Interviewer: The target is a DUF2158 domain-containing protein from the Acinetobacter calcoaceticus/baumannii complex.

Target: MGEFKVGDKVVFKYESMPKDLMTIEYVSLDGSCVDVIESQYPLLAETLSFARKEEIAAGHRIDCETLDHEENHISPHCKSRDV

Starting nanobody: QVQLVESGGGLVQAGGSLRLSCAASGRTSGIIDMGWYRQAPGKQRELVAAIGPGGATDYGDFVKGRFTISRGNAKNTVYLQMNSLSVEDTAVYYCAAIPAGLRDKNIGSVDGVNYWGQGTQVTVSS

Predicted structure:
């Protein structure tokens, strides 16, 4: 996991948090806080992860546990997020 | 939105010390990085020190360990302890802040700073 940069697409790590796809607008001097276009308040970097390609295409976070209906399978790229 | 109020400037003899303070008010929950800049007559405004919300710091090369930036309890107040002052440090010192919600931000560049204080004069006599 690298450091976030301006322009990176991110999502919240945890399923209890909003599913919004977000775009990094600013990274604090120490990297601990970021600003995203979609929020007027800074976010803690530790609550975020890089969005996967399928999440960018969908426009939101994709949670693995919710993909078992309608013959959908968990793809090899749909893994739990690191905590 | 955010107002920055500086204090602590004044006249000091070379070799002396001053401590500058900057208090932010208004929508302060959105402040990310803060810092100090200075501007001498006829010169461009230049970074003195910057501090992040986790306490990491960056200093202009001219500081050479003489100044220390720190951040107060609610993270909305910054201080600049200035030691071993010389005539070359004479300038107006400005508090700077980077809020959430704006574009093209950079605490290390004048053009990337969104909020400035009114400035406080520091004059070092020989």
């Amino acid at each position: 996991m690298g450091e976030f940069k301006v322009g990176d697409k991110v999502v919240f790590k945890y399923e209890s948090m909003p599913k919004d796809l977000m775009t990094i607008e600013y990274v604090s001097l120490d990297g601990s806080c970021v600003d995203v276009i979609e929020s007027q308040y800074p976010l803690l970097a530790e609550t975020l992860s890089f969005a996967r390609k399928e999440e960018i295409a969908a426009g939101h976070r994709i949670d693995c546990e919710t993909l078992d209906h309608e013959e959908n399978h968990i793809s090899p790229h749909c893994k739990s997020r690191d905590v | 939105q955010v107002q920055l109020v500086e204090s602590g400037g004044g006249l000091v003899q070379a070799g002396g010390s001053l401590r500058l303070s900057c208090a932010a008010s208004g929508r302060t929950s959105g402040i990310i990085d803060m810092g100090w800049y200075r501007q001498a007559p006829g010169k461009q405004r230049e970074l003195v020190a910057a501090i992040g919300p986790g306490g990491a710091t960056d200093y202009g090369d001219f500081v050479k360990g003489r100044f220390t930036i720190s951040r107060g309890n609610a993270k909305n107040t910054v201080y600049l302890q200035m030691n071993s002052l010389s005539v070359e440090d004479t300038a107006v010192y400005y508090c700077a802040a980077i809020p959430a919600g704006l574009r093209d931000k950079n605490i290390g560049s004048v053009d990337g700073v969104n909020y400035w204080g009114q400035g406080t004069q520091v004059t070092v006599s020989s």

All structures and binding effects here are computed, not measured.

With residues numbered sequentially along each chain, what does the binder swap K105L do?

Designer: K105, in CDR3, rests on target Y26 and forms a salt bridge with target D35. Predicted binding is far weaker with leucine, and the binder has no reliable placement. A hydrophobic side chain probably fits poorly beside this acidic patch. The start remains the running best.

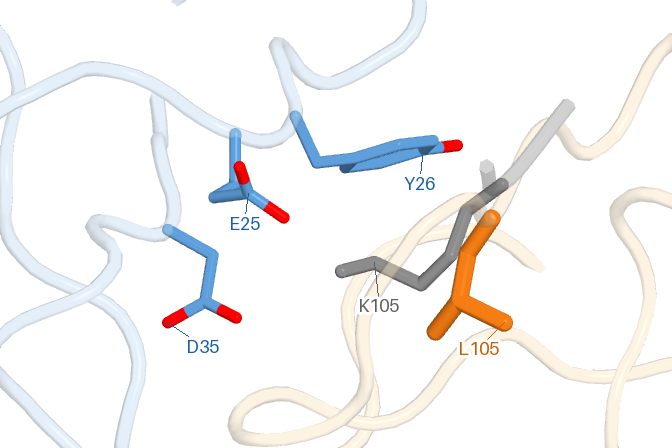
Binder swap K105L near target E25, Y26 and D35, with the old side chain gray, the new one orange and target residues blue. The close-ups each come from a single predicted structure, whose polar contacts are dashed; the discussion ignores those that don't recur across predictions.

Interviewer: What about D33V+N106M?

Designer: D33, in CDR1, hydrogen-bonds to target Y26 and the L29 backbone, and also touches S28. N106, in CDR3, grazes target Y26. Computed binding goes down, leaving the pose uncertain. Valine cannot make aspartate's side-chain hydrogen bonds, though either swap could be responsible.

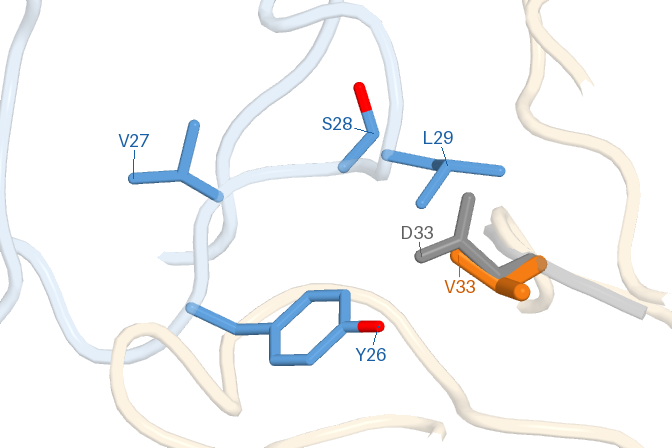
Binder swap D33V, laid onto the earlier pose, with target Y26, S28 and L29.

Interviewer: And G54L+A100Y?

Designer: The backbone of G54, in CDR2, hydrogen-bonds to target D30, while A100, in CDR3, lies against target Y41 and P42. The pair is computed to be unfavorable, with no dependable pose. Added bulk may crowd either site.

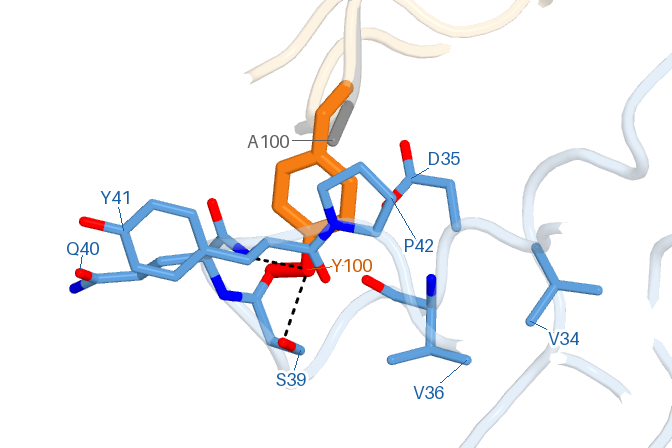
Binder swap A100Y among target residues including D35, Y41 and P42.

Interviewer: How does N106M fare alone?

Designer: The asparagine only brushes target Y26. This mutant is inferior by the score, and its placement is unclear. So light a contact doesn't explain the loss, but it means the earlier pair's decline cannot be pinned on D33V.

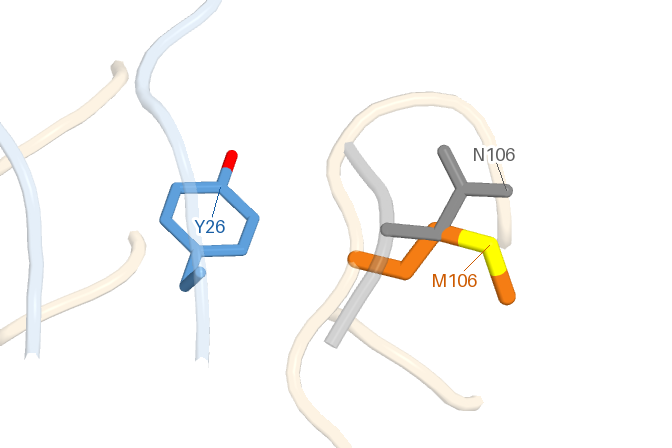
Binder swap N106M beside target Y26.

Interviewer: What happens with I51K?

Designer: I51, in CDR2, has marginal contact with target L29. Computed binding drops sharply, and no clear pose emerges. This position usually faces a nanobody's core, so a charge might disturb the loop's support.

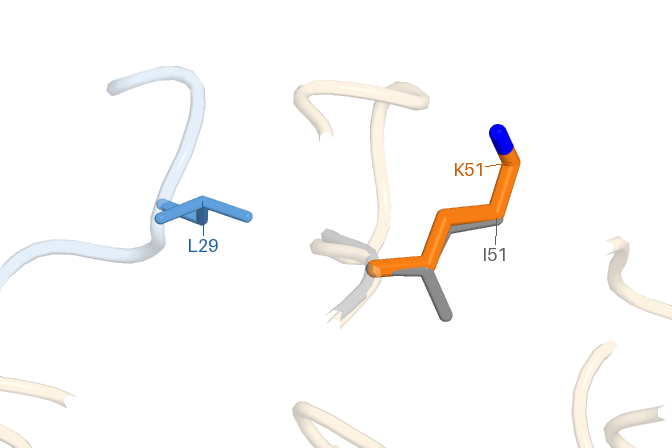
Binder swap I51K, laid onto the earlier pose, near target L29.

Interviewer: And R27L+A50D?

Designer: Binder R27, in CDR1, hydrogen-bonds to the backbone of target Q40, and A50, in CDR2, just reaches target L29. The modelled interface deteriorates greatly, with no settled arrangement. Losing the hydrogen bond could matter, as could putting a charge near leucine.

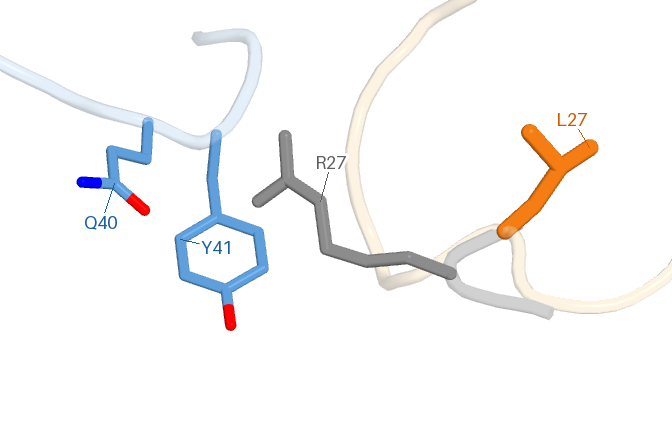
Binder swap R27L, laid onto the earlier pose, with target Q40 and Y41.

Interviewer: What does D33I+G54E do?

Designer: D33 hydrogen-bonds to target Y26 and L29, and G54 to target D30. Predicted binding is much weaker, and the new contacts are uncertain. Isoleucine removes a polar group and glutamate may repel target D30, but their effects can't be separated.

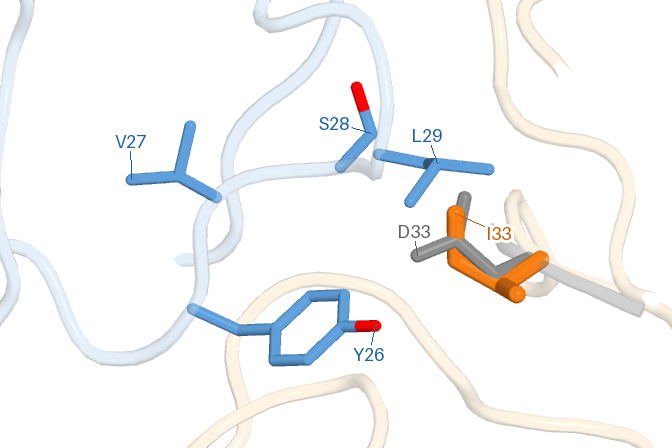
Binder swap D33I, laid onto the earlier pose, with target Y26, S28 and L29.

Interviewer: How about I98P+A100P?

Designer: In CDR3, I98 sits against target Y26, and A100 against target Y41 and P42. The mutant is far inferior by the score and cannot be placed reliably. Prolines restrict the backbone and remove its amide hydrogens, which may distort the loop.

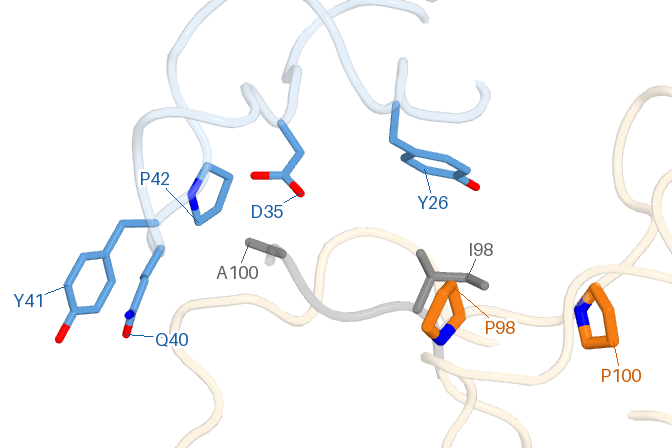
Binder swaps I98P+A100P, laid onto the earlier pose, with target Y26, Y41 and P42.

Interviewer: And G101F+L102I?

Designer: Also in CDR3, the G101 backbone hydrogen-bonds to target D35, while L102 skims target E25 and D35. This is computed to be highly unfavorable, without a trustworthy pose. Phenylalanine may not fit where the backbone approaches so closely, though L102I could contribute.

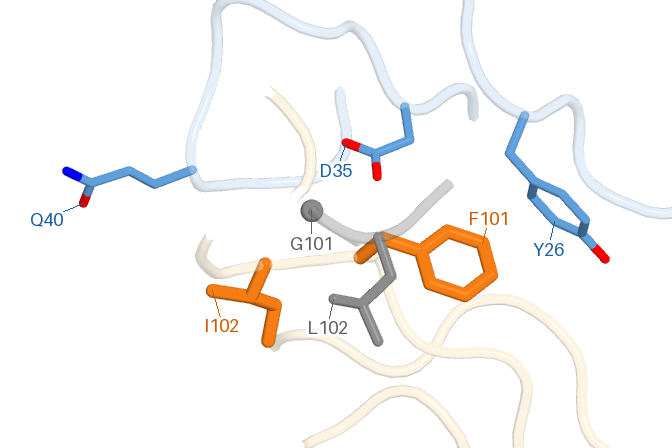
Binder swaps G101F+L102I with target Y26, D35 and Q40.

Interviewer: What about A56G?

Designer: A56, in CDR2, leans on target D30. The modelled interface improves greatly, making this mutant the running best. G56 now hydrogen-bonds to target D30 through its backbone, binder G54 gains a backbone hydrogen bond to target S32, and binder I107 settles against target L29. Glycine's flexibility probably lets the loop wrap more closely around the aspartate.

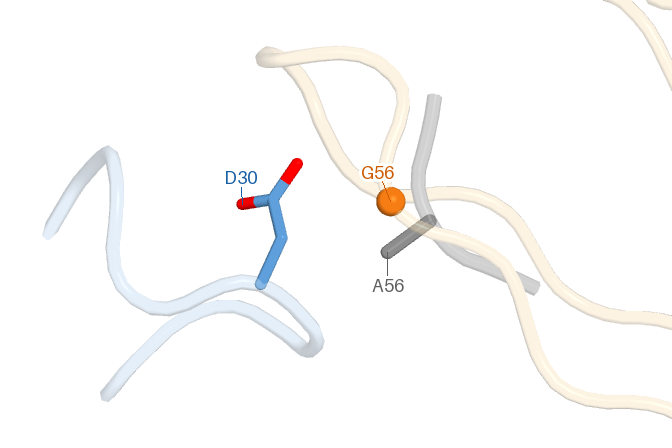
Binder swap A56G beside target D30.

Interviewer: With A56G carried forward, what does K105I do?

Designer: K105 still touches target Y26 and pairs with target D35. Computed binding falls steeply. I105 finds no lasting contact, and binder I107 loses its packing against target L29. As with leucine, a hydrophobic side chain seems unsuited here.

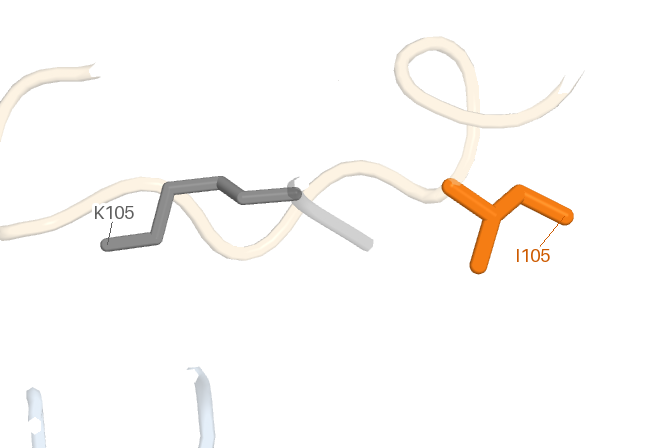
Binder swap K105I, with the old binder laid onto the new pose and no target residue close enough to draw.

Interviewer: And I51F+G56H?

Designer: I51 grazes target L29, and G56 has its backbone bond to target D30. Predicted binding is far weaker, with the pose unresolved. Histidine may undo the turn that glycine allows, or phenylalanine may crowd the loop's base.

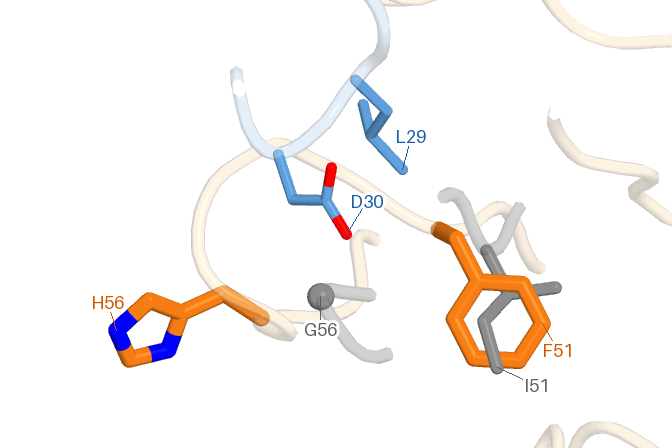
Binder swaps I51F+G56H, laid onto the earlier pose, with target L29 and D30.

Interviewer: What comes of G55Y+G101S?

Designer: Both glycines make backbone hydrogen bonds, G55 in CDR2 to target D30 and G101 to target D35. The modelled interface deteriorates badly, and no placement is convincing. A side chain at either position might disrupt the backbone's approach.

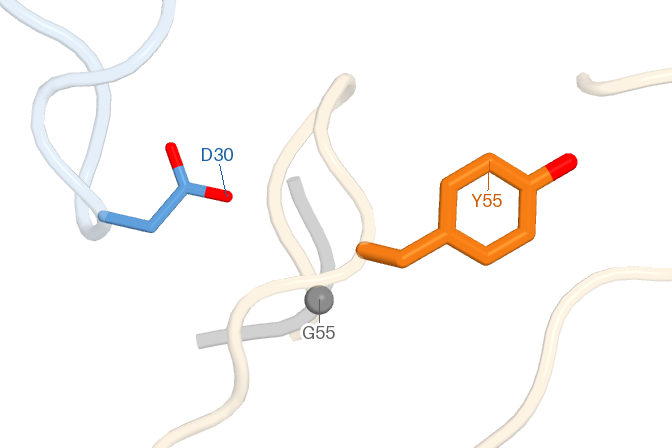
Binder swap G55Y beside target D30.

Interviewer: How about L102Y+K105Q?

Designer: L102 lightly touches target E25 and D35, while K105 has its contact with target Y26 and its bridge to D35. Predicted binding is stronger, so both swaps join A56G in the running best. Y102 remains at the margin, and Q105 keeps the Y26 contact without the salt bridge. That suggests a polar side chain can serve without a charge, although neither swap can take sole credit.

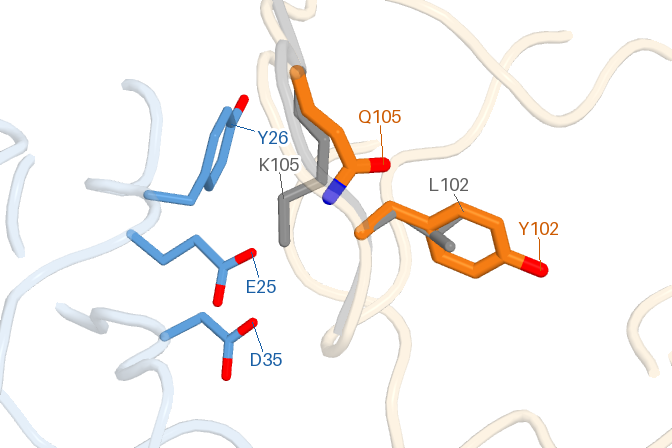
Binder swaps L102Y+K105Q with target E25, Y26 and D35.

Interviewer: And D58I+Q105R on that background?

Designer: D58, in CDR2, lies against target L29, and Q105 against target Y26. The mutant is inferior to the running best by the score. Both contacts persist and R105 forms a salt bridge with target D35, but binder I107 loses a backbone hydrogen bond to target Y26. That loss may outweigh the restored bridge, whichever swap causes it.

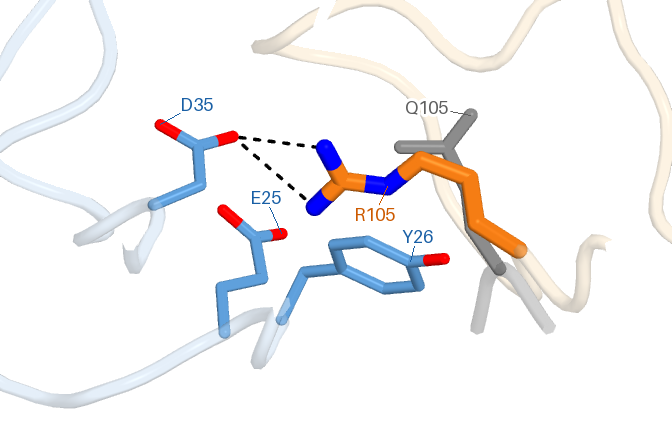
Binder swap Q105R with target E25, Y26 and D35.

Interviewer: What does G30A+I107V do?

Designer: Binder G30, in CDR1, brushes target P42. I107, in CDR3, makes that backbone bond to target Y26 and rests on target L29. Computed binding goes down heavily, and the pose becomes uncertain. Alanine might strain CDR1, or the shorter valine might support CDR3 less well.

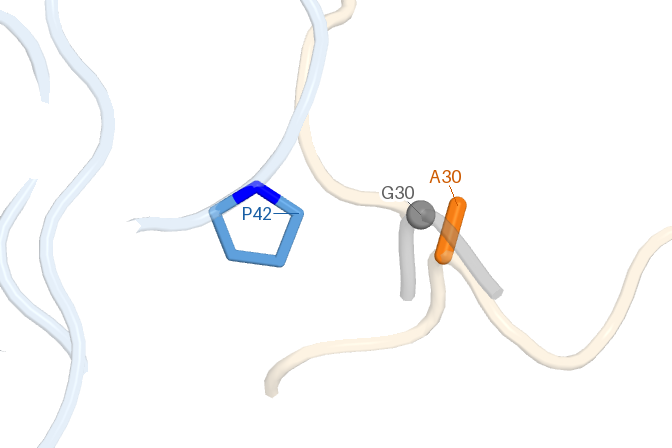
Binder swap G30A beside target P42.

Interviewer: And P99A+Q105S?

Designer: P99, in CDR3, has no persistent target contact, and Q105 sits on target Y26. The pair is computed to be favorable and enters the running best. A99 likewise has no steady partner, S105 keeps the Y26 contact, and binder I107 loses its packing against target L29. These contacts don't explain the gain, though the loop may be less strained.

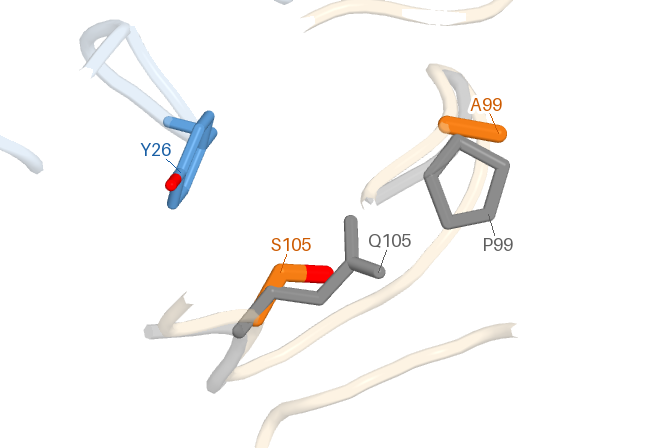
Binder swaps P99A+Q105S with target Y26.

Interviewer: What about G55R?

Designer: G55 hydrogen-bonds through its backbone to target D30. Predicted binding is essentially unchanged, so the running best keeps glycine. R55 preserves the bond, and binder I107 touches target L29 again. Arginine is probably tolerated because the bond needs only the backbone.

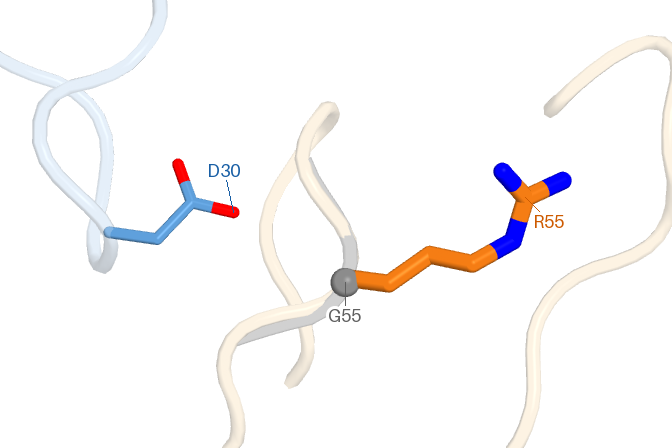
Binder swap G55R beside target D30.

Interviewer: Which design ranks highest overall?

Designer: The one carrying A56G+P99A+L102Y+K105S. Its predicted binding is far stronger than the start's, and its interface is modelled with confidence.

Its sequence is: QVQLVESGGGLVQAGGSLRLSCAASGRTSGIIDMGWYRQAPGKQRELVAAIGPGGGTDYGDFVKGRFTISRGNAKNTVYLQMNSLSVEDTAVYYCAAIAAGYRDSNIGSVDGVNYWGQGTQVTVSS

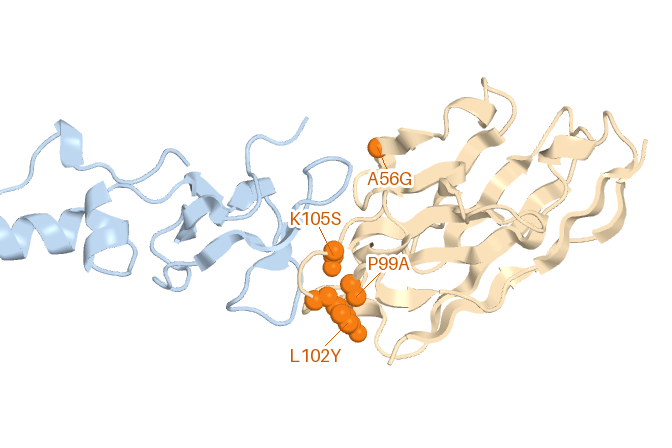
The whole final complex, with the target pale blue, the binder pale orange and side chains that differ from the start as orange spheres.

Interviewer: What does this target want from a binder?

Designer: The predictions favor backbone hydrogen bonds to its acidic residues: binder positions 54 to 56 to target D30, G101 to target D35, and D104 to target E25, despite the like charges. Glycine at 56 is the clearest single gain, while 55 tolerates arginine. Keeping glycine at 54 and 101 looks prudent, though that evidence comes from paired swaps.

Target Y26 is the hub, met by binder I32, D33, I98, S105 and the I107 backbone. The favored design keeps aliphatic side chains at 32 and 98, a hydrogen-bonding aspartate at 33, and a small alanine at 100 against target Y41 and P42. At binder position 105, the predictions lean toward neutral polar side chains, with no need for a salt bridge.

They disfavor leucine or isoleucine at 105, lysine at 51 and methionine at 106. Paired swaps also caution against prolines at 98 and 100, and against added bulk where the binder's loops approach the target closely.